# Designing a minibinder against bacterial acylphosphatase

This site on bacterial acylphosphatase poses a mixed chemical problem: nonpolar side chains lie between a charged helix and an exposed strand edge. A binder has to cover the greasy surface while giving nearby charges and backbone groups partners to replace water.

Target sequence: MTIIRVHLQIAGRVQGVGYRAFTHQQAQLQGLSGYVRNLADGRVEAVAEGSENAIEALIRACRRGPQLARVDQVQLRLLDATGEFSDFLIRR

Starting binder, 64 residues: MSVIEKLERLLAEARRRGDEDMVAFTRILLRLARDDPDVEVILRLPDGSELIVDIPRRRRRRRQ

The predicted pose of the binder on its target:
Amino acid sequence: MTIIRVHLQIAGRVQGVGYRAFTHQQAQLQGLSGYVRNLADGRVEAVAEGSENAIEALIRACRRGPQLARVDQVQLRLLDATGEFSDFLIRR
Amino acid sequence: MSVIEKLERLLAEARRRGDEDMVAFTRILLRLARDDPDVEVILRLPDGSELIVDIPRRRRRRRQ
């Protein structure tokens, strides 16, 4: 099984709408490790490590967002997996 | 070149060089693009350039 690491940057009305908690919940459902945090410019950033299918499920969830969010853009980057995360956290 | 064609080329290239991570990632991107999602993808290429993979815009309804 290939473990990949993906970086996500999410733009839109995505802060103050429960986005980080939503992302955390979805990542835990899929067994992903990594983190999610707010950026100073109003975007949300996430890094996730896991299987192809789990990563895809997270990406699709992040595109929808929680009910109050308006997701305008999700930017994705492939990174080298490091195995450094043991869980998925909300970070500052 | 269309987003799908670019991704198919990247997938073929990744398969030829045995890059399992890029194969997996590109497969995700292809599925997203084929489902017509509203996602912009930025790929960092080995030469330092970026490939921005915009998901196709919503399909226009046919008009007479």

All structures and binding effects here are computed, not measured. Each candidate adds binder mutations to the working design, the best so far, and they carry forward only where stated.

## E to I at position 20, I to H at position 42

Does this pair raise predicted binding?

Result: It doesn't; binding is flat. On the binder's second helix, I20 rests more fully against target T2. On its first strand, H42 adds a hydrogen bond to target Q73, perhaps only replacing one to water.

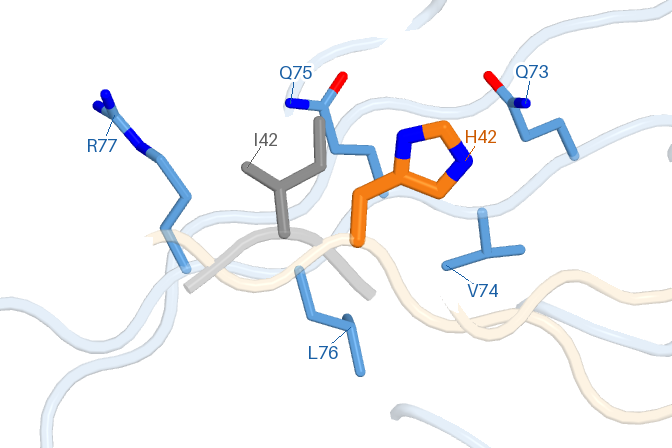
I to H at position 42 near target Q73 and Q75, with the old side chain gray, the new orange and target residues blue. Only one of the repeated predictions is pictured each time, with dashes for its possible hydrogen bonds; the description keeps to bonds found in a majority of the models.

## L to D at position 32, I to T at position 42

With these mutations, would modelled binding strengthen?

Result: No, it would weaken sharply. Binder L32 lay against target I59 and R60, and the candidate cannot be reliably placed. Burying a charge there is a plausible cause, though binder T42 may contribute.

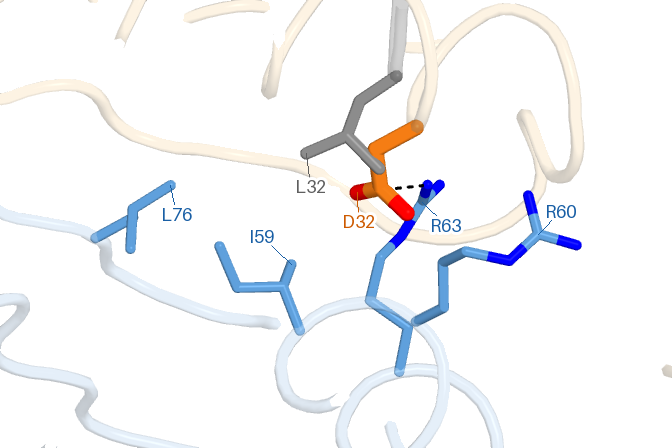
L to D at position 32 near target I59 and R60.

## D to K at position 21, E to T at position 40

Is this combination favourable or unfavourable?

Result: Neither; the prediction looks neutral. Binder K21 removes a like-charge pairing with target D80, to no evident benefit. Binder T40 keeps the backbone hydrogen bond to target V74.

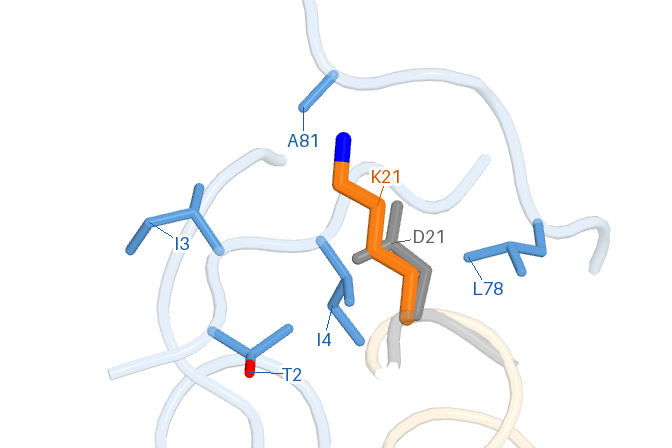
D to K at position 21 near target I4.

## R to K at position 27, V to A at position 39

Should we expect a boost in binding?

Result: No, expect no change. Binder K27 is still positive and preserves the salt bridge to target E52. The smaller binder A39 bonds to target R63 through its backbone and touches target V71 and D72.

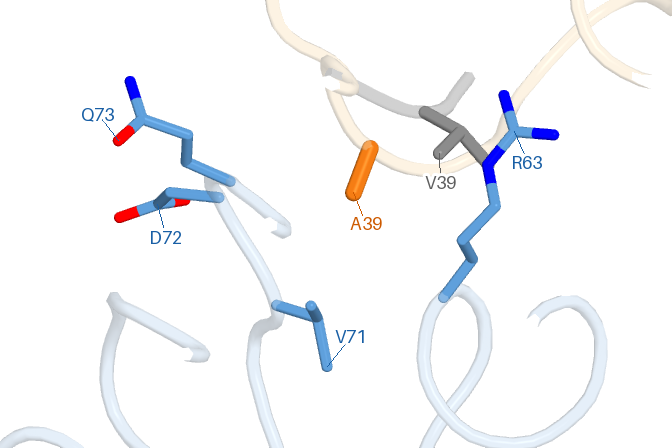
V to A at position 39 near target R63, with the old binder overlaid on the new pose.

## E to V at position 20, F to H at position 25

Would this candidate bind better or worse than the working design?

Result: Worse, by prediction. Binder F25 touched target V6 and L76 through L78. The more polar H25 shifts to target I4, L78 and L79, probably covering the greasy patch less well. Binder position 20 still only grazes target T2.

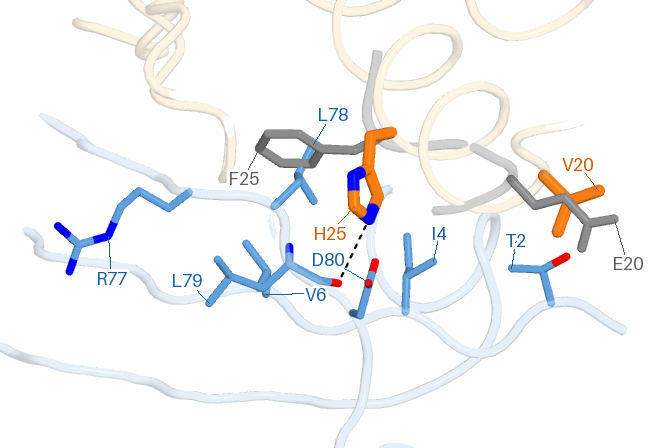
F to H at position 25 and E to V at position 20 near target T2, V6 and L78.

## R to T at position 31, D to E at position 35

Are these mutations likely to make the binder stickier?

Result: No, predicted binding is unchanged. Binder T31 gives up salt bridges to target E52 and E56, while binder E35 keeps one to target R60. New contacts along the binder's strand may compensate.

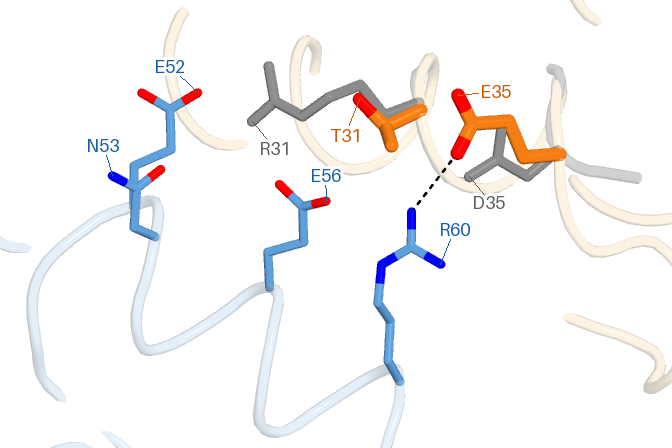
R to T at position 31 and D to E at position 35 near target E52, E56 and R60.

## D to T at position 21, R to W at position 44

Does computed binding rise with this pair?

Result: It doesn't; it stays level. Like-charge pairings with target D80 and R77 disappear, suggesting they cost little. Despite its size, binder W44 only brushes target L78.

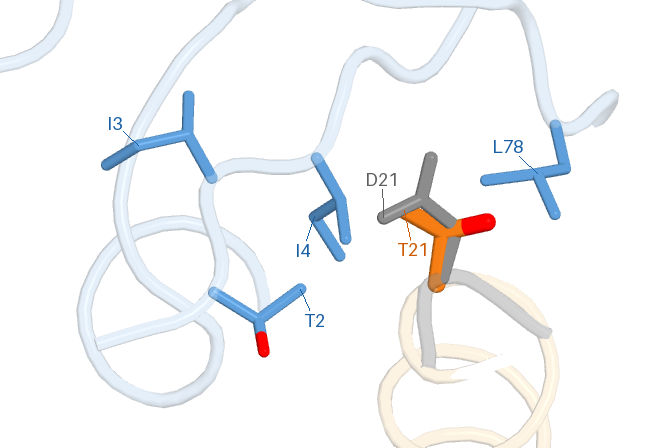
D to T at position 21 near target I4.

## L to K at position 32, I to Y at position 42

If the binder carried these, would it hold more tightly?

Result: No, predicted binding falls steeply, and no dependable complex emerges. Both charges tried at binder position 32 accompany large losses, suggesting that the spot beside target I59 needs a nonpolar residue. However, both candidates also alter binder I42.

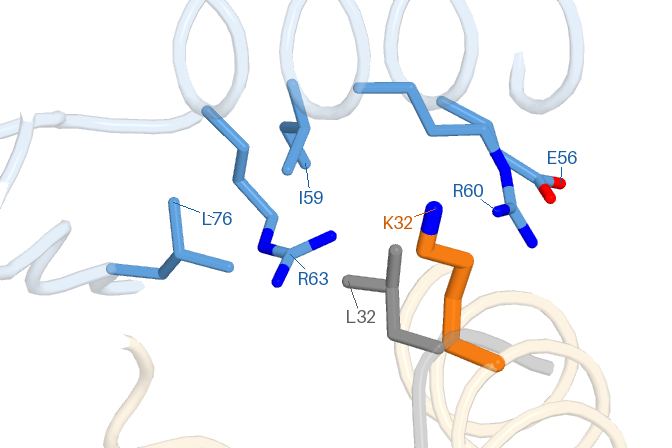
L to K at position 32 near target I59 and R60, overlaid on the earlier design's pose.

## F to W at position 25, P to V at position 37

Do these mutations help or hinder binding?

Result: They help in the model, and both carry forward. The binder shifts, laying the larger W25 ring against target I4, L78 and L79. Binder V37 stays on target R63, which gains a hydrogen bond from the backbone of binder D38. Removing proline may free the loop, but neither mutation is tested alone.

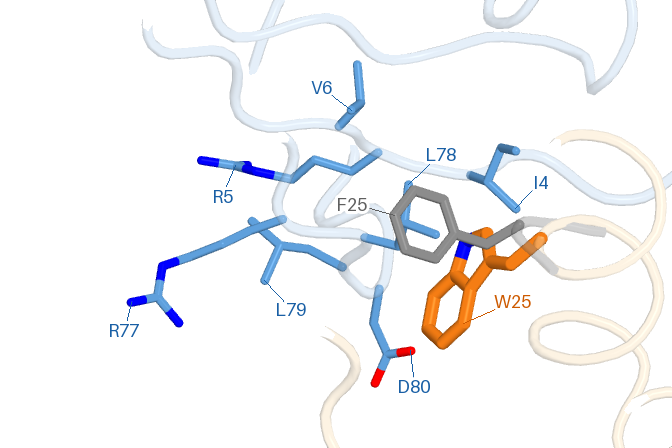
F to W at position 25 near target I4, L78 and L79.

## A to Q at position 24, I to R at position 42

Would this version bind better or worse?

Result: Predicted binding is worse. Binder Q24 trades contact with target I4 for a hydrogen bond to the backbone of target T2. Binder R42 keeps its predecessor's contacts but brings positive charge beside target R77, which may repel it.

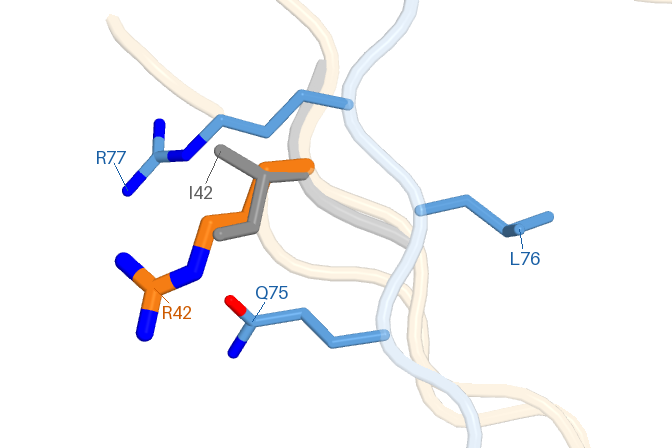
I to R at position 42 near target Q75 and R77.

## E to N at position 20, L to W at position 43

Is a stickier binder likely here?

Result: No, expect about the same. Binder N20 hardly reaches target T2, and binder W43 meets target L78 as leucine did, so the added bulk finds no new partner.

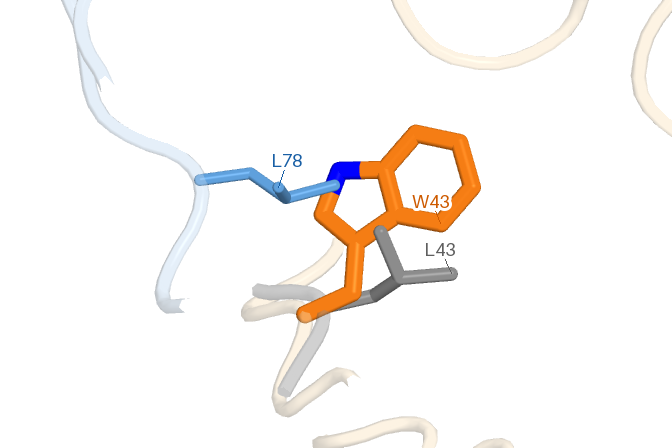
L to W at position 43 near target L78.

## E to R at position 20, R to H at position 63

Does this combination raise binding?

Result: It doesn't; the prediction is flat. Binder position 20 only skims target T2 with either charge, and the binder's own position 63 makes no lasting contact before or after.

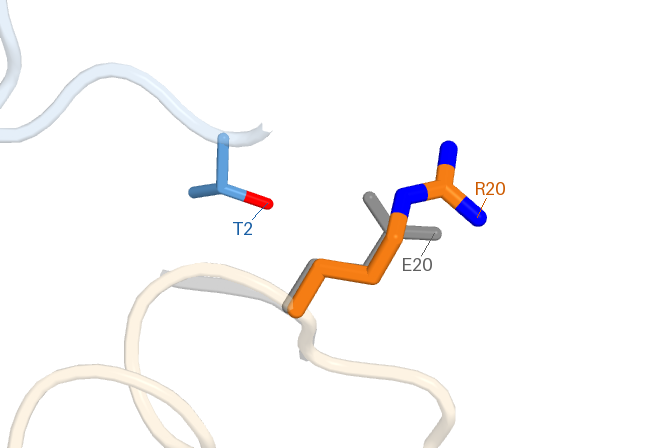
E to R at position 20 near target T2.

## E to R at position 40, E to D at position 50

With this pair in place, would binding get stronger?

Result: Yes, it is predicted to, and both mutations are kept. Binder R40 retains backbone bonds to target V74 and L76, and lies along target Q75 instead of hydrogen bonding to it and Q73. Shortening binder residue 50 loses a steady salt bridge to target R77, while binder D38 gains one to target R63. These trades do not clearly explain the improvement.

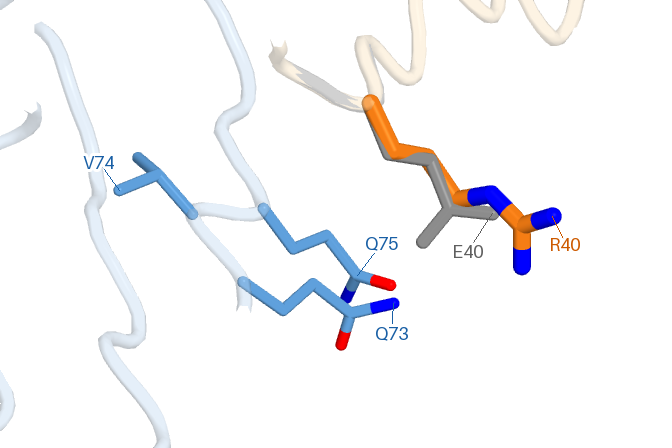
E to R at position 40 near target Q73, V74 and Q75.

## D to G at position 38, R to E at position 57

Should we expect these loop mutations to boost binding?

Result: Yes, a boost is predicted, and both join the working design. Binder G38 keeps the backbone bond to target R63, while binder position 57, previously unengaged, takes over the salt bridge. Binder W25 moves onto target V6 and I59. Charge matching and ring burial may both contribute.

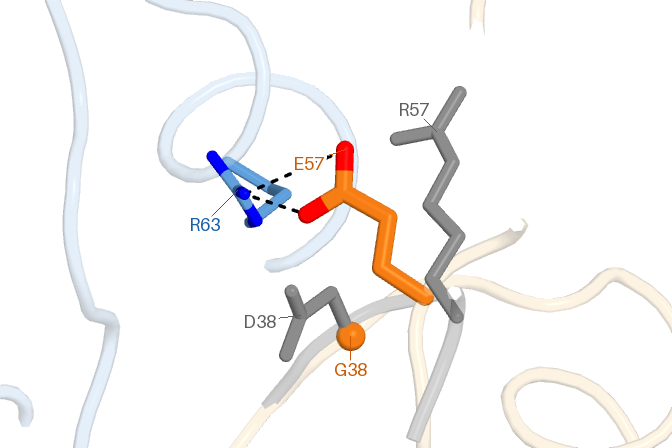
D to G at position 38 and R to E at position 57 near target R63.

## A to I at position 24, I to L at position 42

Would this candidate bind better or worse than the working design?

Result: Worse, as modelled. Binder I24 adds contacts with target T2 and I4, but binder W25 leaves target I59 and L76, and binder L42 loses target R77. Bulk at position 24 may displace the neighbouring ring.

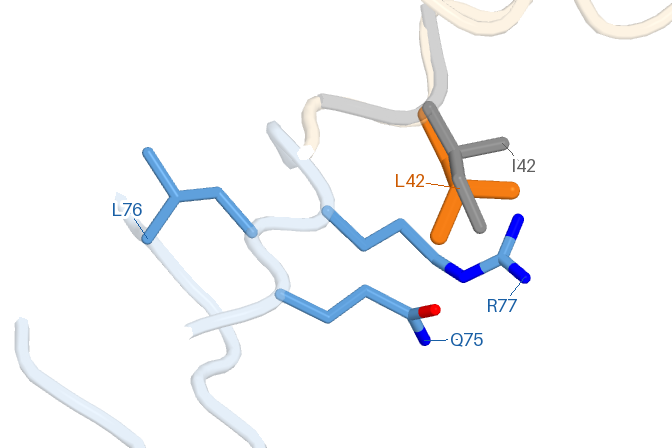
I to L at position 42 near target Q75 and R77.

## A to K at position 24, L to I at position 32

Is this pair likely to tighten the binder's grip?

Result: No, a looser grip is predicted. Binder K24 forms a salt bridge to target D80, yet binder W25 leaves target V6 and I59. Binder I32 loses target R60 and scarcely meets I59, so shape may matter alongside greasiness.

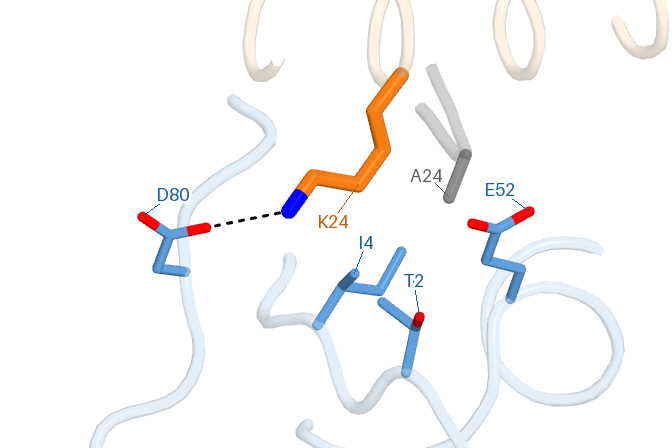
A to K at position 24 near target E52 and D80.

## V to R at position 39, R to Q at position 40

Do these strand mutations raise binding?

Result: They don't; they lower predicted binding greatly. Binder R39 abandons nonpolar contact with target V74 and L76 for hydrogen bonds to target R63 and V71. Binder Q40 loses the backbone bond to target L76, suggesting disrupted strand pairing.

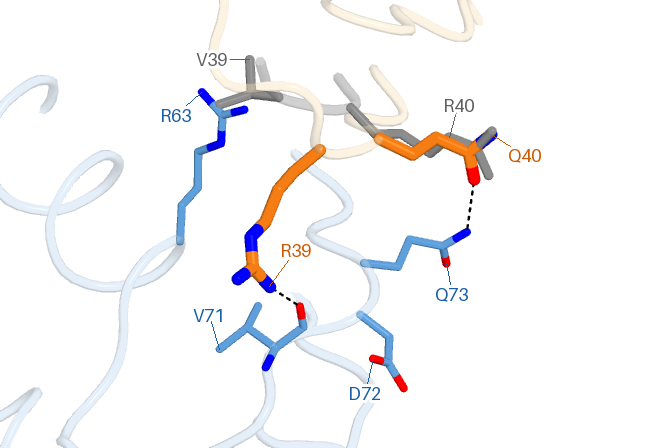
V to R at position 39 and R to Q at position 40 near target R63, V71 and Q73, with the old binder overlaid on the new pose.

## What this target wants

The best design carries W25, V37, G38, R40, D50 and E57, and is predicted to bind far better than the start.

Final sequence: MSVIEKLERLLAEARRRGDEDMVAWTRILLRLARDDVGVRVILRLPDGSDLIVDIPERRRRRRQ

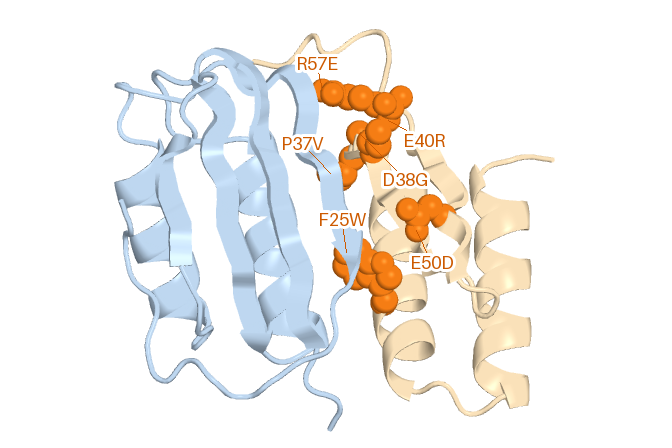
The final complex, with the target pale blue, the binder pale orange and mutated side chains as orange spheres.

The predictions favor a nonpolar centre: a large aromatic at binder position 25 over target V6, I59, L76 and L78, supported by binder I28, L32 and V39. Alongside it, binder R40 and I42 pair through their backbones with the target strand at V74 and L76.

At the rim, the favored design matches charges. Binder R27 and R31 face target E52, with R31 also reaching E56. Binder D35 and E57 meet target R60 and R63 respectively, and binder D50 reaches target R77 in the final model.

The predictions argue against charge at binder position 32, histidine at 25, arginine at 39 and enlarging A24, though each warning rests on paired mutations. They show little gain from changing binder positions 20, 21, 43 or 44.